Student: The target is general stress protein 26 from Bacillota, or possibly one domain of it, with this sequence: MSQEKLKQQIEHILEDSSVGTMATVKKQMPHSRYMTFFHENLTLYTPTNKETDKAEDIEANPYTHIILGYEGEGFGDTYVEYEGKVSFNESQELKDQLWNDRMKLYFDGPNDPKLTILEIKPLHIRLMNKKGESPQELNLS

The starting design is a 76-residue helical minibinder: MMSAFDKMRRFLEEGEVEEAFDLLVLYILMDDDSDDAEERRVAARVIRFARRGNRGISDSERRELVRQFLAAQERQ

Predicted complex (target, then binder):
């Protein structure tokens, strides 16, 4: 598959599947949980409560691995493996952009002091489990 | 400020089952780092519905999942 078509398929999966797993490191041990992801190009964003253990773990070790797109359908259920580096983005513009009115059930608004945006920049992205194809790594340059 | 759990209980008491469940989904995806086995079992069930845009879940199922989650939380 061409790099252009590979990127398009990866972006389609990121757009179509907003809930995935995010792995972090806690004192040399892996921890993972489901999180919701938004994307712009290949950068991922996840709204998060900054007062959580995962936020502390990310400050200590910012590397992550994310799996998105697997629906449980087995062979040929194509998904993305995403290795990245996390930073905390405190931009009010970004919080306003990502704000969903249902989030007011939990946060006091897009300016809630507990709300942070985890910004994940990709280091390696692979398309996995496509029928008849080996894993394909996207060129990020 | 009311805790997310107090808000869930209040929503259930007021018959606002969809709101209680939506709050539970938000908590699980944005906050929950519990390692309690029962809480994680309920969370996994909630996630299966949330990944499908909450398709196929009834109000009685929403109520039951919220009640199970709150019960697991109270045990801690």
């Amino acid at each position: 598959m061409s790099q252009e078509k590979l990127k398009q398929q990866i972006e389609h999966i990121l757009e179509d599947s907003s809930v995935g797993t995010m792995a972090t490191v806690k004192k040399q041990m892996p921890h993972s949980r489901y999180m919701t992801f938004f994307h712009e190009n290949l950068t991922l964003y996840t709204p998060t409560n900054k007062e959580t253990d995962k936020a502390e773990d990310i400050e200590a070790n910012p590397y992550t691995h994310i799996i998105l797109g697997y629906e449980g359908e087995g062979f040929g259920d194509t998904y993305v493996e995403y290795e990245g580096k996390v930073s905390f983005n405190e931009s009010q513009e970004l919080k306003d952009q990502l704000w969903n009115d249902r989030m007011k059930l939990y946060f006091d608004g897009p300016n809630d002091p507990k709300l942070t945006i985890l910004e994940i920049k990709p280091l390696h992205i692979r398309l996995m489990n496509k029928k008849g194809e080996s894993p394909q790594e996207l060129n990020l340059s | 400020m009311m805790s997310a759990f107090d808000k869930m209980r209040r929503f259930l008491e007021e018959g606002e089952v969809e709101e209680a469940f939506d709050l539970l989904v938000l908590y699980i995806l944005m906050d929950d780092d519990s390692d309690d086995a029962e809480e994680r079992r309920v969370a996994a069930r909630v996630i299966r519905f949330a990944r499908r845009g909450n398709r196929g879940i009834s109000d009685s199922e929403r109520r039951e999942l919220v009640r199970q989650f709150l019960a697991a939380q109270e045990r801690q």

What is the site like?

Tutor: The target offers strand residues, including V19, Y34 and N49, beside a helical patch formed by R102, M103, L105 and Y106. Binder helix 2 spans both, with help from helices 1 and 3 and a loop. All structures and outcomes here are computed, with each mutation's effect inferred from a prediction of the interface rather than measured. Each round is compared with the template, the best design up to that point.

Student: Is the L23H/D32V/R51Y variant predicted to bind worse than the starting design?

Tutor: Yes, far worse. In the template, binder L23 in helix 2 rests against target L105 and Y106, loop residue D32 grazes target K54, and R51 in helix 3 meets target V19 and hydrogen-bonds to the backbone of Y70. The variant cannot be placed reliably, so its contacts are unknown and no single mutation takes the blame.

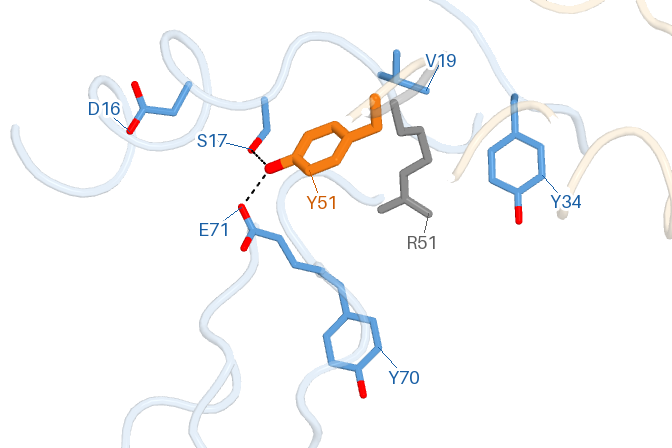
R51Y near target V19, Y34, Y70 and E71, with the old side chain gray, the new one orange and target residues blue. Throughout, dashed lines are the polar contacts of just the one model drawn; the description keeps to bonds found in a majority of the models.

Student: How does I47V rate in the predictions: helps, hurts or neutral?

Tutor: It helps, and becomes the template. Valine keeps this helix 3 position against target Y34 with one carbon fewer. Binder L29 now reaches target T36, and binder D31 gains a backbone hydrogen bond to target K54. The smaller side chain may let the binder settle more snugly.

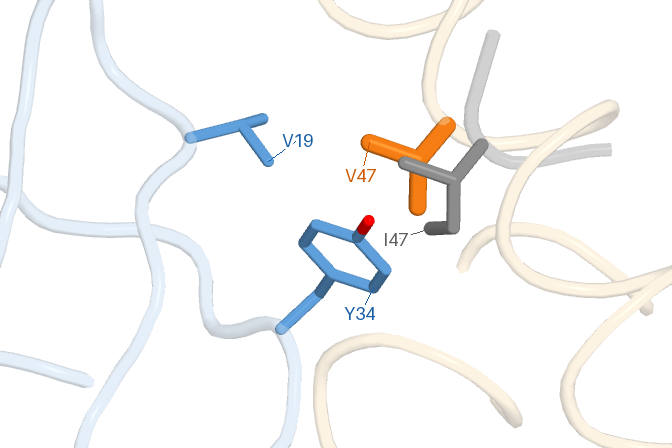
I47V beside target V19 and Y34.

Student: Which way, if any, is Y27V/L29K/V47I expected to move binding?

Tutor: Sharply downward, with no dependable model of the complex. In helix 2 of the template, Y27 leans on target Y106, and L29 nestles among target V19, Y34, M35 and T36. Lysine would put a charge into that largely nonpolar spot, a plausible cost, but the variant also shrinks binder position 27 and undoes the valine at 47.

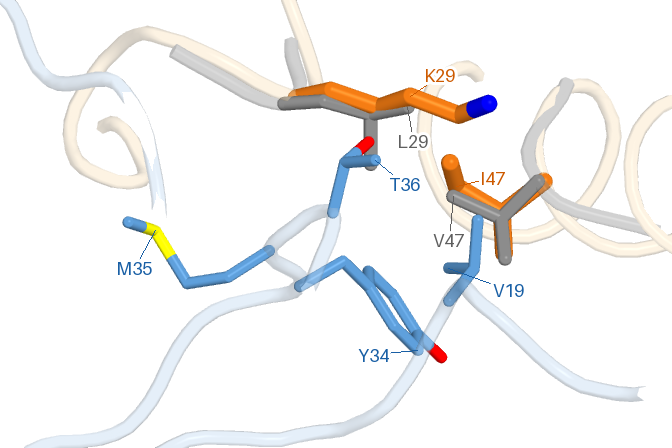
L29K and V47I with target V19, Y34, M35 and T36.

Student: Is D22E/M30F/A50H a weaker predicted binder than the template?

Tutor: No, it is better, and all three mutations carry forward. In helix 2, E22 keeps the salt bridge to target R102 and also reaches L105. Binder F30 retains methionine's contacts with target P47 and M103 and the backbone hydrogen bond to N49, while adding T36, Y106 and F107. In helix 3, H50 only brushes target V19, and neighboring R51 gains a hydrogen bond to that residue's backbone. An aromatic ring filling a hydrophobic pocket is an attractive explanation, but its share is not isolated.

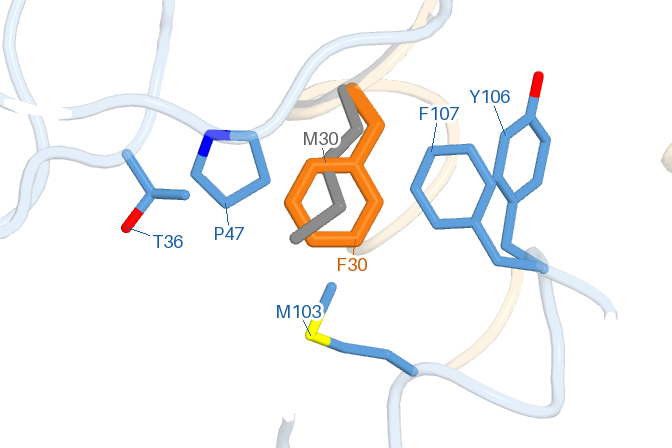
M30F among target T36, P47, M103, Y106 and F107.

Student: Does the model count K7Y as helpful, harmful or neutral?

Tutor: Very harmful. Binder K7 in helix 1 only skims target L105, and tyrosine makes no lasting contact. Binder D33 also comes near the like-charged target D53, but these small changes do not readily explain so large a drop.

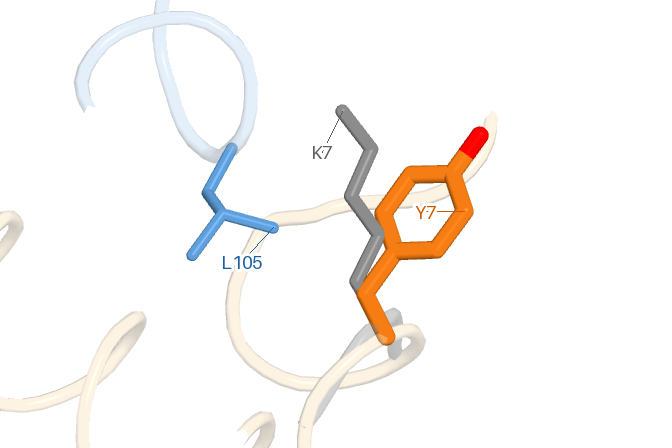
K7Y near target L105.

Student: In what direction does Y27F shift predicted binding?

Tutor: It stays about level, so the template keeps tyrosine. The contact with target Y106 becomes lighter with phenylalanine, suggesting that neither the hydroxyl nor close packing here contributes much.

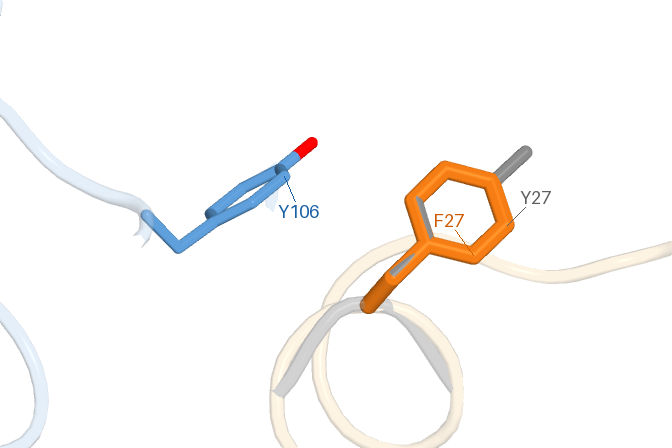
Y27F beside target Y106.

Student: Should F11S/L29I/R52K bind worse, going by the model?

Tutor: Yes, much worse. Serine in helix 1 gives up F11's contact with target L105. Isoleucine at binder 29 keeps target T36 but loses V19, Y34 and M35, perhaps because branching near the backbone changes its reach. In helix 3, lysine drops R52's faint contact with target E73. Binder E19 moves against target L105, but overall hydrophobic contact shrinks, and the cost cannot be divided among the mutations.

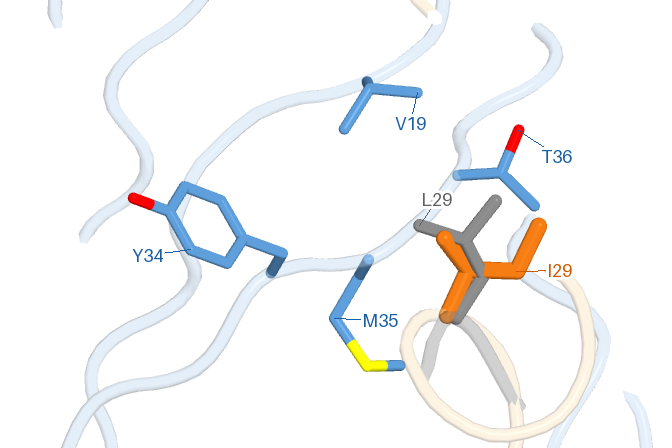
L29I with target V19, Y34, M35 and T36.

Student: What is the predicted verdict on R51L?

Tutor: It hurts badly. Leucine still touches target V19 but cannot make arginine's hydrogen bond to its backbone, and binder A44 loses target Y34. Nonpolar contact alone seems insufficient here.

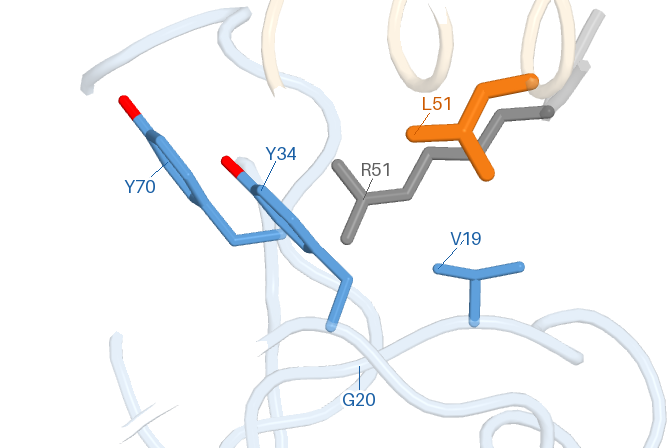
R51L near target V19, G20, Y34 and Y70.

Student: Where does D33G take computed binding?

Tutor: Essentially nowhere, and aspartate stays. This binder loop residue hydrogen-bonds to target H31 and the backbone of K54, and forms a salt bridge with target R33, but also sits near the like-charged D57. Glycine loses all of that, while binder D31 and D32 find new contacts with target T52, D53 and K54. Relief of repulsion and a rearranged loop may offset the losses.

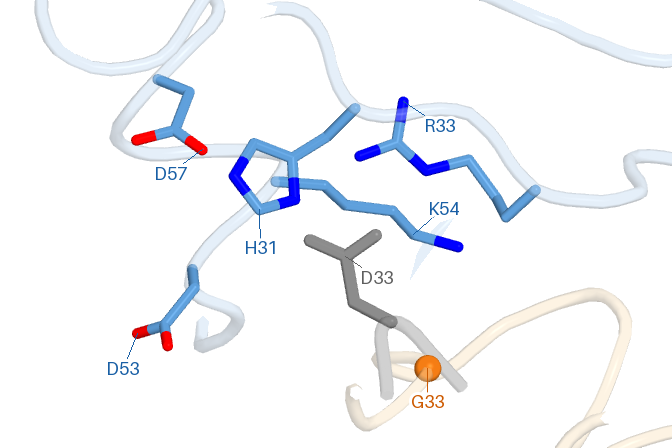
D33G near target H31, R33, D53, K54 and D57.

Student: Is V47L expected to fall below the template?

Tutor: Yes, it is worse. Leucine still meets target Y34, but binder L29 and A44 both lose that ring. Since valine also beats isoleucine, a larger side chain here probably hinders its neighbors' fit.

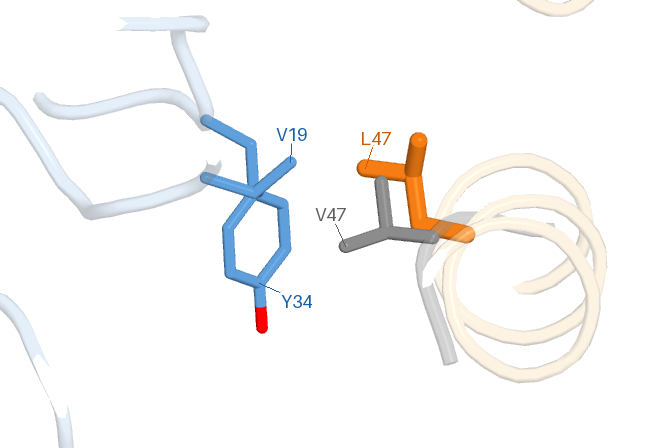
V47L beside target V19 and Y34.

Student: How would the predictions rate R51W?

Tutor: It hurts a great deal. Tryptophan lies against target Y70 and E71, abandoning V19 and its backbone hydrogen bond, and binder L29 loses target V19 too. As with leucine, hydrophobic surface apparently cannot replace arginine's long, hydrogen-bonding side chain.

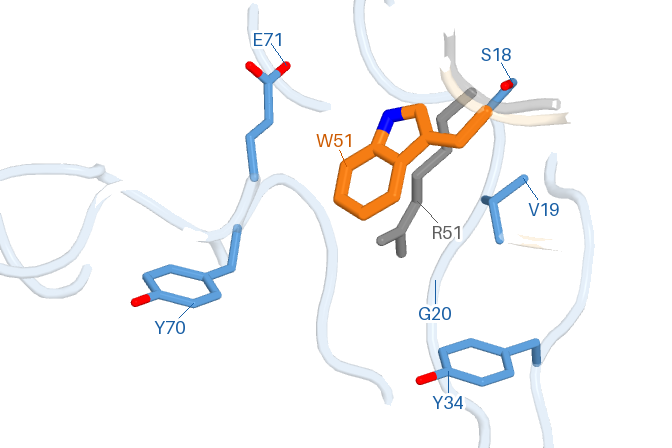
R51W near target V19, Y34, Y70 and E71.

Student: Does E19Q push predicted binding up or down?

Tutor: Neither to speak of, and the template stands. Glutamate and glutamine at this helix 2 position both just graze target L105, so the charge seems unimportant.

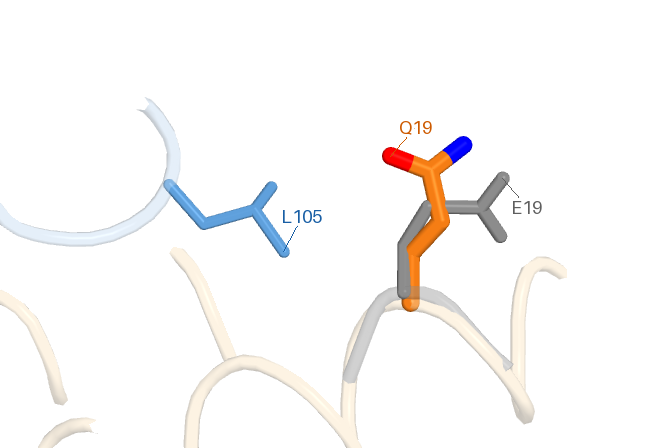
E19Q near target L105.

Student: Does D31F come out worse in the model?

Tutor: Yes, far worse, and its position on the target becomes uncertain. Binder D31, at the end of helix 2, hydrogen-bonds to target N49 and Y106. Phenylalanine's side chain can make neither bond and may be too bulky for this polar spot.

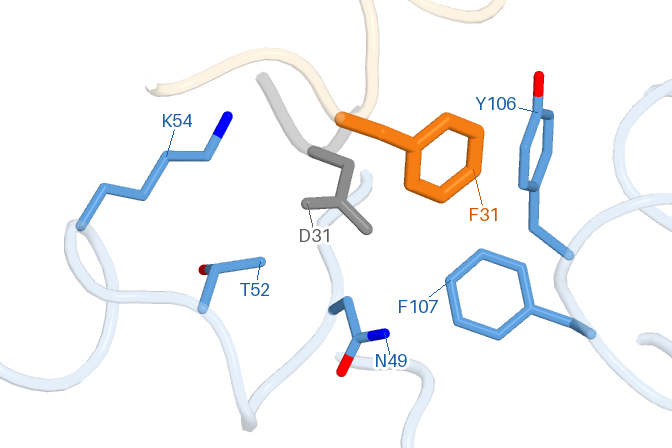
D31F with target N49, T52, K54, Y106 and F107.

Student: And D31E: a predicted gain, a loss or neither?

Tutor: A gain, and it joins the template. Glutamate keeps the hydrogen bond to target Y106 and trades N49 for contact with T52. The same acidic group on a longer arm may reach Y106 more comfortably.

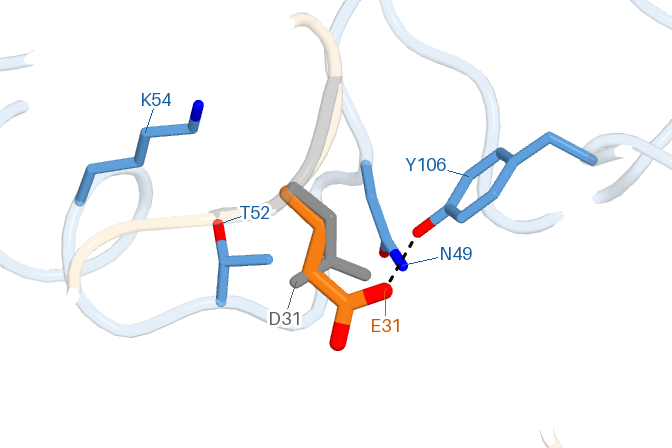
D31E with target N49, T52, K54 and Y106.

Student: Which way should D32V move binding, as modelled?

Tutor: Downward. Either residue makes only glancing contact with target R33 and K54, so the contacts do not explain it. Aspartate might suit the binder loop's shape or those nearby positive charges better.

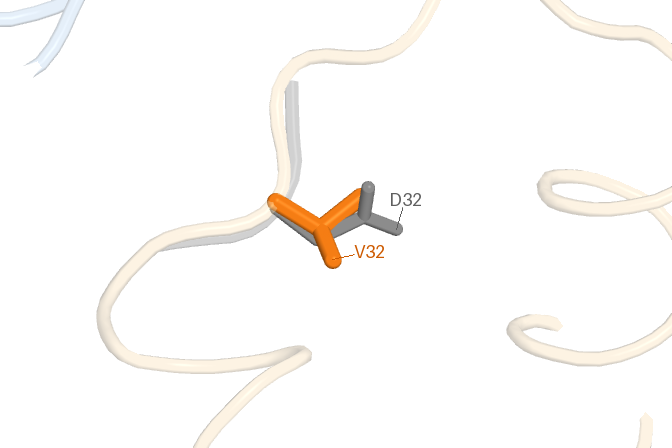
D32V, with no target residue close enough to be drawn.

Student: Is I28L/E31D/R40Q predicted to trail the template?

Tutor: Yes, by a wide margin. Binder 28 in helix 2 hardly meets target Y34 either way. Aspartate at binder 31 returns to target N49 and Y106, reversing the earlier gain, and glutamine in helix 3 loses R40's hydrogen bond to the backbone of target S32. Binder R52's salt bridge to target E73 also goes, as does A44's contact with target Y34. The losses may add up, but R40's own importance remains unsettled.

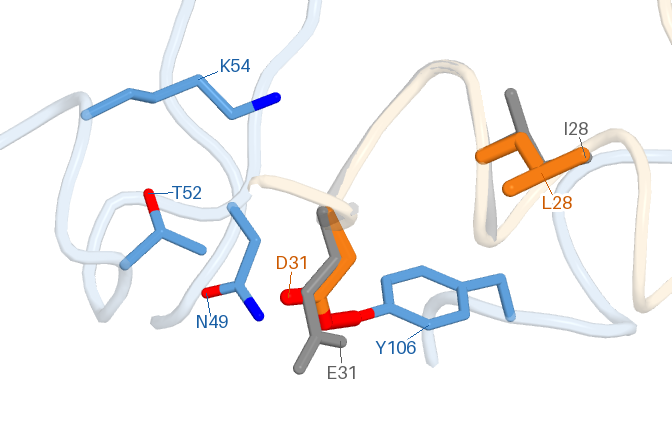
E31D and I28L, with target N49, T52, K54 and Y106.

Student: What rating does the model give D32V/A43S/R45Q?

Tutor: It hurts. Binder V32 again only skirts target R33 and K54. In helix 3, serine loses A43's light touch on target Y34, position 45 stays clear of the target, and R52 loses its salt bridge to target E73. D32V is unfavorable alone, so the other two need not be at fault.

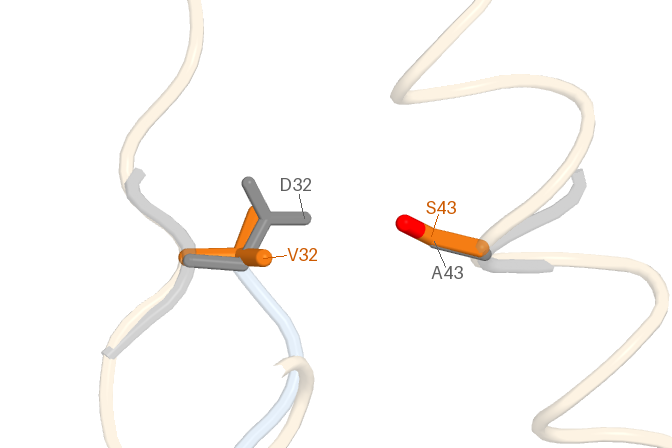
D32V and A43S, with no target residue close enough to be drawn.

Student: In what direction, if any, does R67Q move predicted binding?

Tutor: It stays put, near enough, and arginine remains. Neither side chain at this helix 4 position engages the target.

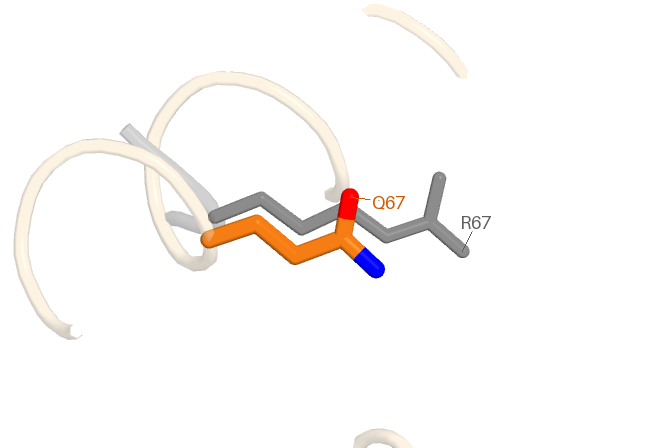
R67Q, with no target residue close enough to be drawn.

Student: Is S60A worse in the predictions?

Tutor: No, it is about equivalent, and is not adopted. This helix 4 position also has no stable contact with the target, with or without the hydroxyl.

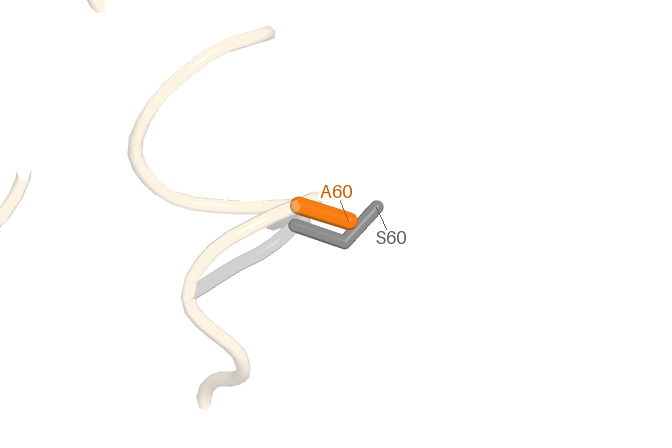
S60A, with no target residue close enough to be drawn.

Student: Which design is best overall?

Tutor: The one carrying D22E/M30F/D31E/I47V/A50H. It has a confidently modelled interface and is predicted to bind far better than the start: MMSAFDKMRRFLEEGEVEEAFELLVLYILFEDDSDDAEERRVAARVVRFHRRGNRGISDSERRELVRQFLAAQERQ

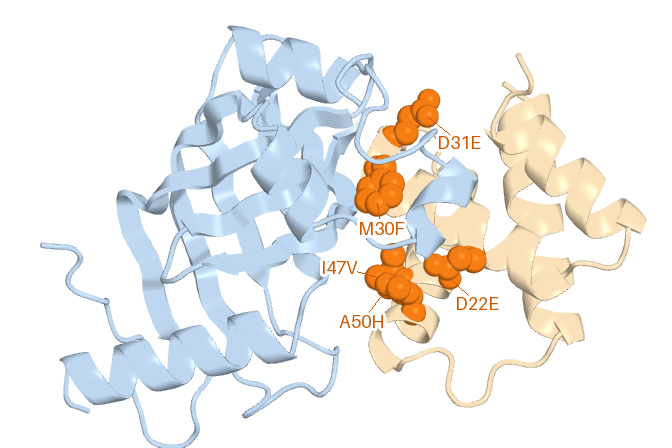
The whole final complex, with the target pale blue, the binder pale orange and side chains that differ from the start as orange spheres.

Student: What does this target want from a binder?

Tutor: The predictions favor a hydrophobic face centered on helix 2. Binder L23 and L26, with F11 from helix 1, cover the target's L105 and Y106 patch. Binder F30 fills the space among target P47, M103, Y106 and F107, and L29 lies over target V19, Y34, M35 and T36. Support for these residues comes from modelled contacts and combined mutations, so their individual worth is uncertain.

Single mutations give firmer guidance. The predictions favor a small valine at binder 47 against target Y34, arginine at 51 to hydrogen-bond with the backbone of target V19, and glutamate at 31 to bond with target Y106. Binder E22, paired with target R102, adds a salt bridge, though it is never varied alone. Binder positions 19, 27, 33, 60 and 67 tolerate the substitutions tried, even where that removes several polar contacts.

The predictions argue against larger side chains at binder 47, leucine or tryptophan at 51, phenylalanine at 31, valine at 32 and tyrosine at 7. Lysine or isoleucine at 29 also looks risky. Hydrophobic side chains appear to pay where their shape fits, provided the hydrogen bonds from binder 31 and 51 stay in place.